The site addressed here on the 60S ribosomal protein L23a poses a problem of mixed chemistry. Nonpolar side chains lie among lysines and aspartates, so a binder must cover a greasy surface while leaving nearby charges either paired or exposed to water. The binder is a nanobody, and each chain is numbered sequentially rather than by an antibody scheme. All structures and changes in binding are computed, and none is measured in the laboratory.

Target sequence: MKKKEDNNTLVFIVDVKANKHQIKQAVKKLYDIDVAKVNTLIRPDGEKKAYVRLAPDYDALDVANKIGII

Starting nanobody sequence: QVQLVESGGGLVQAGGSLRLSCAASGRTSEIEATGWFRQAPGKEREIVGAIHWEVGIIYYADSVRGRVTISRDYAQNTVYLQMNSLKPEDTAVYYCAAAGRGKGGPISRLSTYTYWGQGTQVTVSS

Predicted structure:
């Protein structure tokens, strides 16, 4: 289970102009969950990905199933 | 200040697909999120899904998970609801709604949404 920390993270495609604070606020409001940290990466194809780590009392796999992204 | 117009509703056979459009006009810079809702006869209006305009992330309700896709055309201020594998129970009036900046609240709550379209009928026959 060494990858549970890596798996407590949801991945979203976001608008390239969205910053970490906007993404954190949007995810919290949109899914009614607590967010611990947001990191972003812009892919070579121009898509921006957001890596949203959830607070410890949320499980990313459970949340992903509940909101329908897996 | 913000006007929403749905289109694309109609009659479709079970198993079919339909794409709804929600065109926004007016002070569209006030829009924080667009939600799709539906109301079947004798039932309460329920959320189908929503998209956050600024960041572009999307929520889907459990009842439609895996069968719908929301997308946005930024150039035309239009949000789409693509519905696949339609069932007779998807028959309803579908509404587009928008939440304005500063109108915080859960996206599943009807009171979060300030602007509403007139609705478009979707009828799924067997």
């Amino acid at each position: 289970m060494k990858k549970k920390e890596d798996n407590n993270t949801l991945v979203f495609i976001v608008d390239v102009k969205a910053n970490k604070h906007q993404i954190k606020q949007a995810v919290k409001k949109l899914y009614d969950i607590d967010v611990a940290k947001v990191n972003t990466l812009i892919r070579p194809d121009g898509e921006k990905k957001a890596y949203v780590r959830l607070a410890p009392d949320y499980d990313a796999l459970d949340v992903a199933n509940k909101i329908g992204i897996i | 200040q913000v006007q929403l117009v749905e289109s694309g509703g109609g009659l479709v056979q079970a198993g079919g697909s339909l794409r709804l459009s929600c065109a926004a006009s007016g002070r569209t810079s006030e829009i924080e999120a667009t939600g799709w809702f539906r109301q079947a006869p004798g039932k309460e209006r329920e959320i189908v899904g929503a998209i956050h305009w600024e960041v572009g992330i999307i929520y889907y309700a459990d009842s439609v998970r895996g069968r719908v896709t929301i997308s946005r055309d930024y150039a035309q201020n239009t949000v789409y609801l693509q519905m696949n594998s339609l069932k007779p129970e998807d028959t309803a009036v579908y509404y587009c709604a928008a939440a304005g900046r500063g109108k915080g609240g859960p996206i599943s709550r009807l009171s979060t949404y300030t602007y509403w379209g007139q609705g478009t009928q979707v009828t799924v026959s067997s």

In the starting model, the binder's CDR2 loop supplies most of the interface. Its Val55 sits among target Ala18, Gln22, Ile23 and Ala26 and makes a main-chain hydrogen bond with target Asp15. Nearby, binder His52 touches target Ala26, Glu54 hydrogen-bonds to target Gln22, and Ile57 rests against target Phe12. Outside CDR2, binder Glu32 forms a salt bridge with target Lys29, Ile107 meets target Leu30, and framework Tyr74 hydrogen-bonds to target Asp15. Each step edits the binder and is compared with the baseline, the best design up to that point.

Step 1 combines V55W and I57V in CDR2, and the variant seems, by prediction, to bind less strongly than the baseline. The model cannot place it reliably on the target. Tryptophan may be too bulky for the space that Val55 fills, while valine shortens the side chain that reaches target Phe12. Either could be responsible, and the baseline stands.

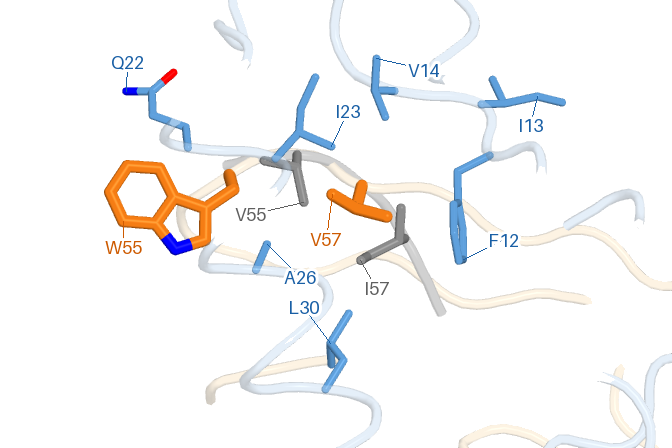
V55W and I57V near target Phe12, Gln22, Ile23 and Ala26, with old side chains in gray, new ones in orange and target residues in blue. Only one of the repeated predictions is pictured each time, with dashes for its possible hydrogen bonds; the description keeps to bonds found in a majority of the models.

If G56A in CDR2 and G104L in CDR3 are made, as in step 2, predicted binding is comparable. Ala56 grazes target Asp15 as well as Ile13, and Leu104 lies against target Lys29, which the glycine only brushed. Binder Tyr74 meanwhile loses its hold on Asp15. Gains and losses may cancel, and neither edit is kept.

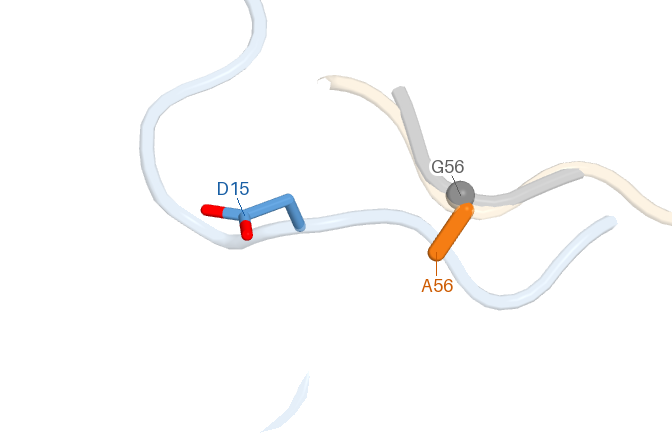
G56A beside target Asp15.

For V55I with G105D, step 3 returns a verdict of worsened predicted binding. No dependable complex emerges. Isoleucine adds just one carbon to Val55, which could matter in a tight space, but aspartate also brings charge and restricts the backbone where a CDR3 glycine skims target Lys29. Both edits are dropped.

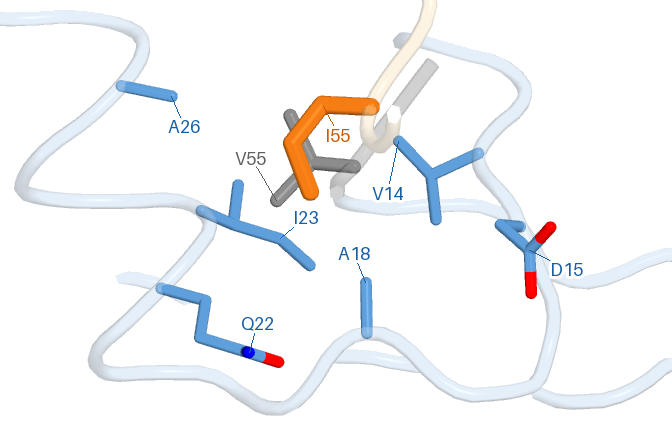
V55I among target Val14, Asp15, Ala18, Gln22, Ile23 and Ala26.

Step 4 evaluates K103D and G104E in CDR3, and the computed effect on binding is neutral. Acidic groups might be expected to attract target Lys29, yet neither finds a lasting partner. Lys103 had none to lose, while the faint contact of Gly104 with Lys29 disappears and binder Tyr74 no longer leans on target Asp15. The baseline is retained.

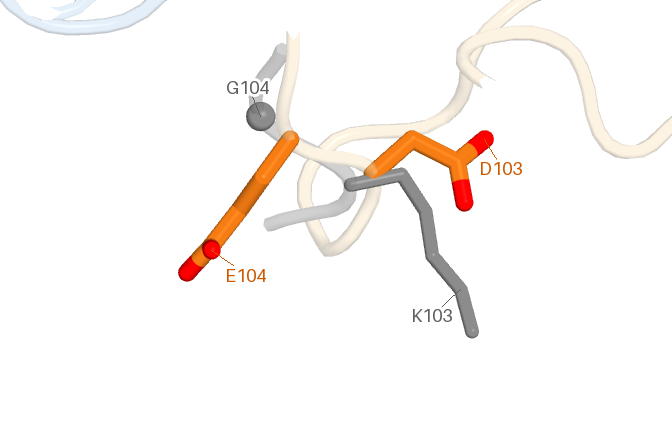
K103D and G104E, with the old binder laid onto the new pose and no target residue close enough to draw.

With V55Q and I57Y in step 5, the binder appears in the model to hold the target less strongly than the baseline. Its position becomes uncertain. Both edits put a larger, more polar side chain where a compact hydrocarbon met the target, at Ile23 and Ala26 for one and at Phe12 for the other. Crowding or buried polarity could explain the result, and the pair is discarded.

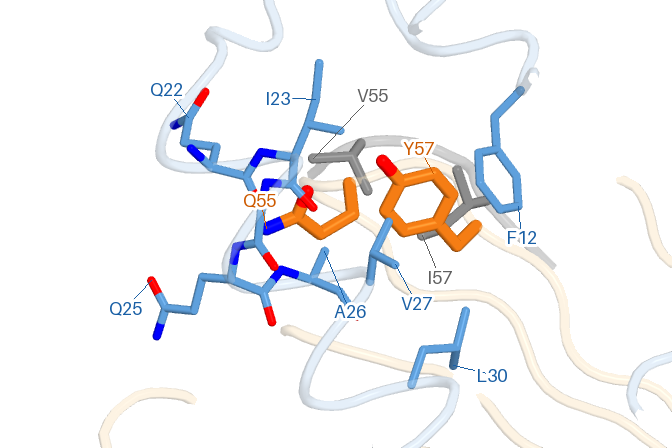
V55Q and I57Y laid onto the earlier design's pose, near target Phe12, Gln22, Ile23, Ala26 and Leu30.

If step 6 introduces E32T in CDR1 and A50V in CDR2, binding is expected to be poorer. The model settles on no clear arrangement. Threonine is short and uncharged, so it cannot reproduce the salt bridge from Glu32 to target Lys29. Ala50 has no regular target contact, although valine there might disturb the nanobody's own packing. The baseline is unchanged.

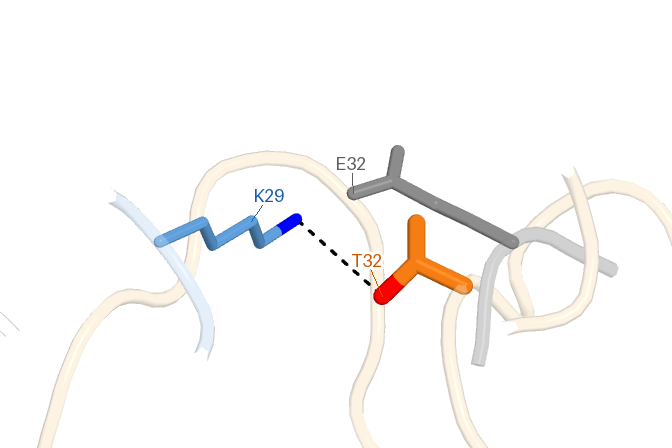
E32T opposite target Lys29.

The verdict on V55F and G105P in step 7 is that modelled binding worsens. The variant has no trustworthy placement. A phenyl ring may overfill the space beside target Ile23 and Ala26, and proline rigidifies CDR3 where glycine allows a close approach to target Lys29. Neither is carried forward.

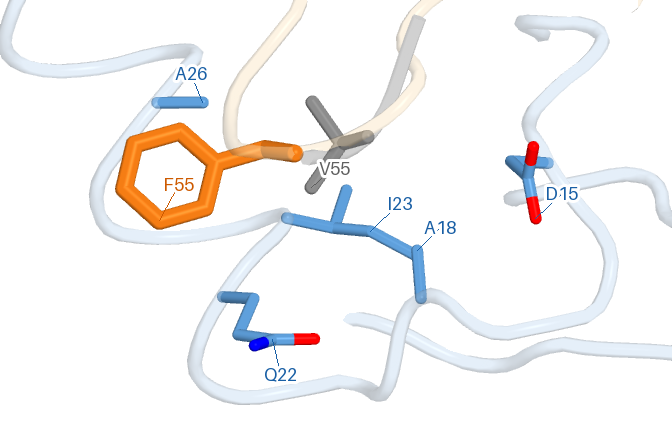
V55F beside target Asp15, Ala18, Gln22, Ile23 and Ala26.

Step 8 tests H52Y and G56V, both in CDR2, and the prediction for binding is unfavorable. The complex is too uncertain to yield new contacts. Tyrosine enlarges the ring that touches target Ala26, while valine adds a branch next to the backbone where glycine skims target Ile13. Either might distort the loop's fit, and both are set aside.

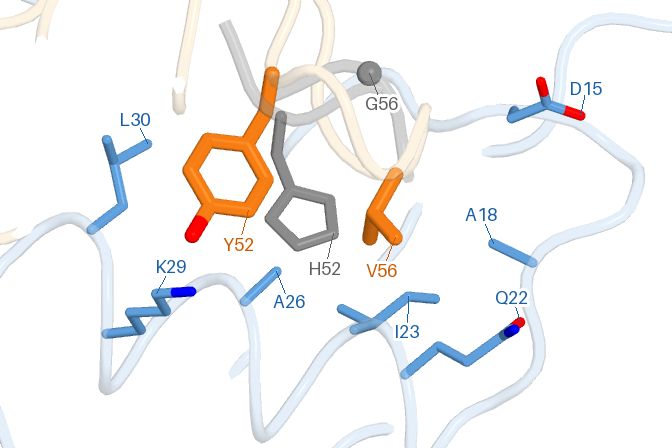
H52Y and G56V near target Asp15, Gln22, Ile23, Ala26 and Lys29.

In step 9, the E32Q and I57F variant seems to bind less strongly than the baseline, as computed. It finds no convincing position. Glutamine keeps the shape of glutamate but removes the charge that pairs with target Lys29, and phenylalanine sets a broad ring against target Phe12. Lost attraction and crowding are both plausible, so the baseline remains without a single cause being identified.

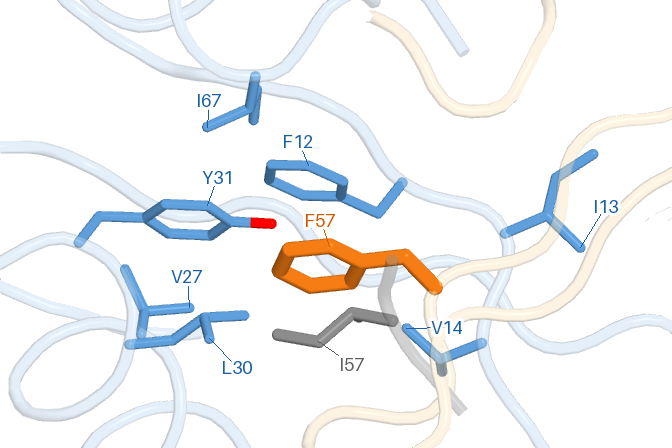
I57F near target Phe12, Val14, Val27, Leu30 and Tyr31.

If V55Y and Y59W are made in CDR2 in step 10, binding is predicted to be poorer. The model again fails to dock the binder with confidence. Tyr59 has no persistent target contact to give up, whereas Val55 is closely surrounded, so suspicion falls on the larger side chain at 55. The pair is not kept.

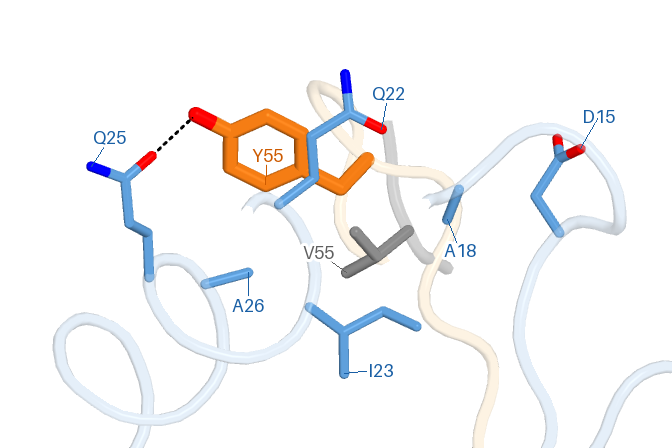
V55Y among target Asp15, Ala18, Gln22, Ile23 and Ala26.

For A50S with Y59W, the step 11 verdict is steady predicted binding. Ser50, like alanine, stays out of regular contact, while the larger ring of Trp59 reaches target Tyr31 without evident benefit. Because Y59W is tolerated here, V55Y becomes the likelier cause of the preceding result. The baseline does not change.

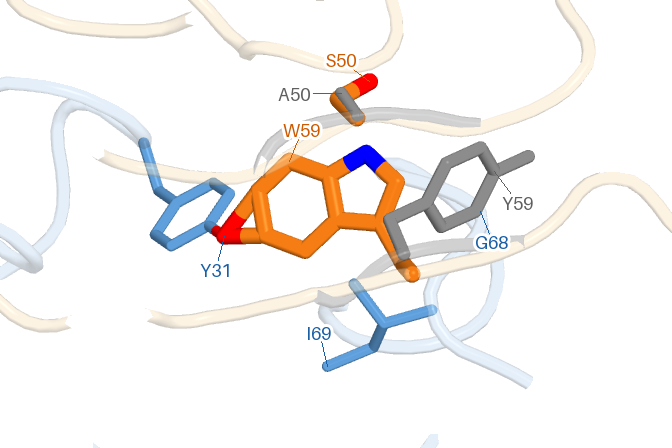
Y59W and A50S with target Tyr31, Gly68 and Ile69, the old binder laid onto the new pose.

Step 12 assesses E32T together with G56V, and the computed call on binding is unfavorable. No reliable complex forms in the model. The variant removes the charge facing target Lys29 and replaces the flexible CDR2 glycine with a branched residue. Each edit has appeared in another pair with the same outcome, but neither is isolated, and both are dropped.

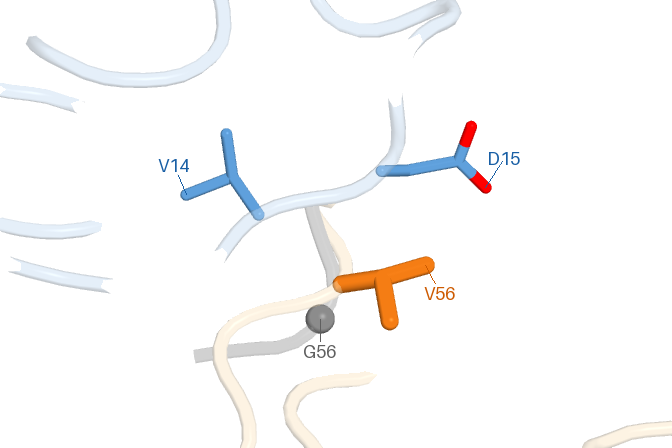
G56V beside target Val14 and Asp15.

Step 13 makes G104S and I107L in CDR3, and this variant appears, by prediction, to bind far more strongly than the baseline. Ser104 only brushes target Lys29, as glycine did. Leu107 keeps the contact with target Leu30, adds one with Lys29, and forms a main-chain hydrogen bond to that lysine. Elsewhere, the backbone of binder Lys103 also bonds to Lys29, Val55 reaches target Val14 and Tyr59 reaches target Ile67, while Tyr74 lets go of target Asp15.

Leucine branches one carbon farther from the backbone than isoleucine, which may let the loop settle closer to the target helix. The contacts point toward position 107, but a contribution from serine cannot be excluded. Both edits enter the baseline.

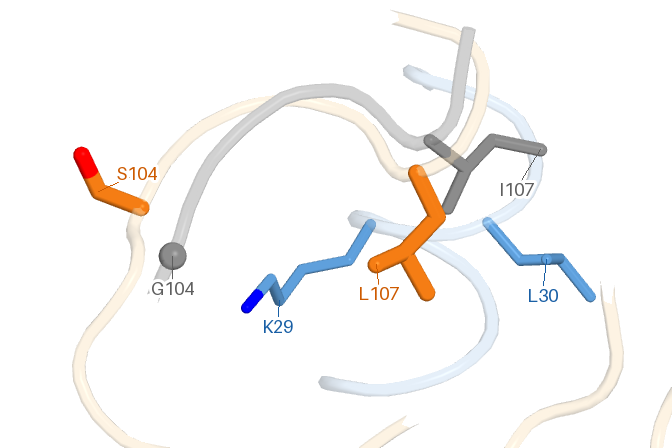
G104S and I107L with target Lys29 and Leu30.

If V55T and G56R are added in CDR2 in step 14, binding is expected to be better. Threonine is nearly the size and shape of valine. It preserves the main-chain bond to target Asp15 and the contacts with Gln22, Ile23 and Ala26, trading Val14 for Ala18. Arg56 lies along Asp15 and forms a salt bridge with it, where glycine had no stable contact. Binder Ile57 shifts from target Ala26 and Val27 toward Val14 and Tyr31, and Glu54 loses its hydrogen bond to Gln22.

The new charge pair is a plausible source of the gain, though the edits are not separated. With alanine and arginine both accepted at 56, any difficulty with valine there probably reflects branching rather than size. This variant becomes the baseline.

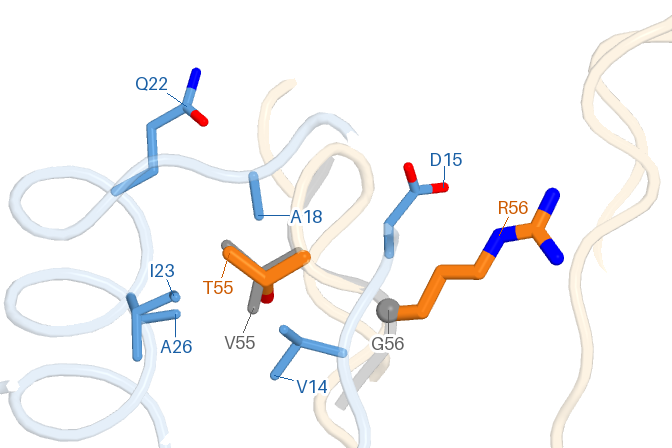
V55T and G56R with target Val14, Asp15, Ala18, Gln22, Ile23 and Ala26.

For G102S and P106R in CDR3, the verdict at step 15 is that modelled binding holds steady. Position 102 remains out of contact. Arg106 keeps the proline's contact with target Asp32 and adds a salt bridge, but the backbone bond from binder Lys103 to target Lys29 is lost. That loss may offset the new charge pair, and the edits are not adopted.

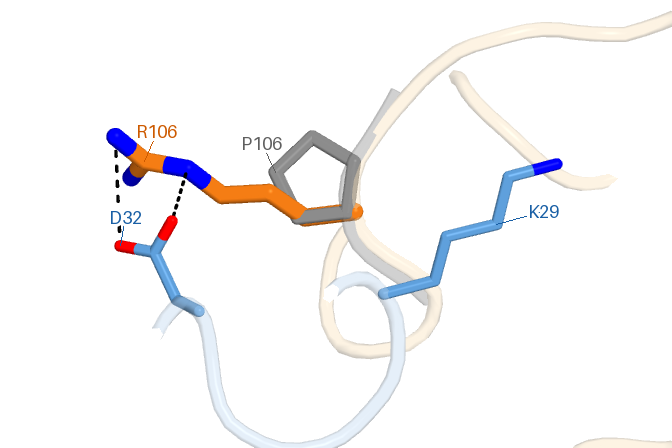
P106R near target Lys29 and Asp32.

Step 16 evaluates H52L and I57V in CDR2, and the predicted effect on binding is strongly unfavorable. The binder loses any well-defined placement. In the baseline, Ile57 nestles among target Phe12, Val14, Leu30 and Tyr31, so removing a carbon may leave a gap. Leucine also replaces the flat, polar histidine ring against target Ala26. Their shares are unknown, and the baseline is retained.

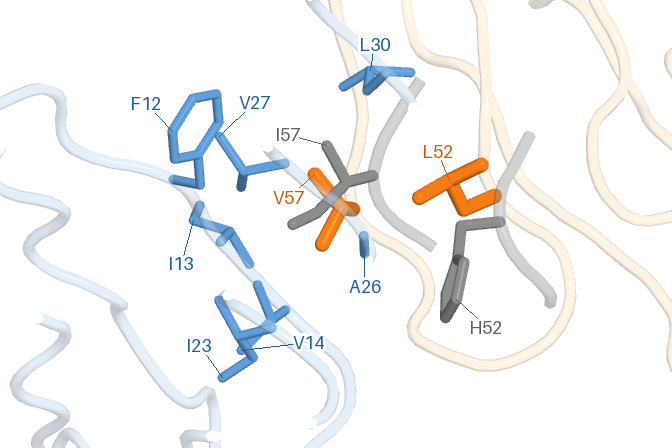
H52L and I57V near target Phe12, Val14, Ile23, Ala26, Val27 and Leu30.

The best design overall is that of step 14, carrying V55T, G56R, G104S and I107L. It has a confidently modelled interface and is predicted to bind far better than the start.

Final nanobody sequence: QVQLVESGGGLVQAGGSLRLSCAASGRTSEIEATGWFRQAPGKEREIVGAIHWETRIIYYADSVRGRVTISRDYAQNTVYLQMNSLKPEDTAVYYCAAAGRGKSGPLSRLSTYTYWGQGTQVTVSS

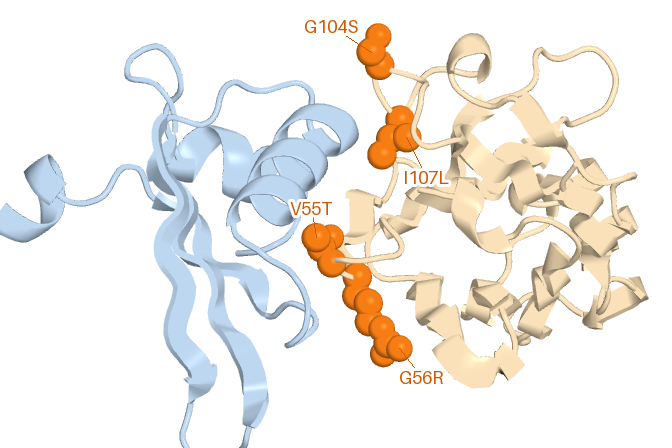
The whole final complex, with the target in pale blue, the binder in pale orange and side chains that differ from the start as orange spheres.

The predictions favor a binder that fits the target's nonpolar surface closely and pairs with the charges on either side. Binder position 55 suits a small side chain, valine or threonine, beside target Ile23 and Ala26, with its backbone bonded to Asp15. Isoleucine at 57 covers the patch around target Phe12, and histidine at 52 meets Ala26. Leucine at 107, introduced with serine at 104, lies against target Lys29 and Leu30 as CDR3 makes backbone bonds to Lys29. The favored charges are glutamate at 32, facing target Lys29, and arginine at 56, facing target Asp15.

The predictions argue against anything larger than valine at 55, valine or aromatic rings at 57, valine at 56, loss of the charge at 32, and the replacements tried for His52 and Gly105, although all this evidence comes from paired edits. Extra contacts at the rim, from positions 59, 104 or 106, bring no clear predicted gain in the pairs that add them, so the close fit at the center appears to deserve priority.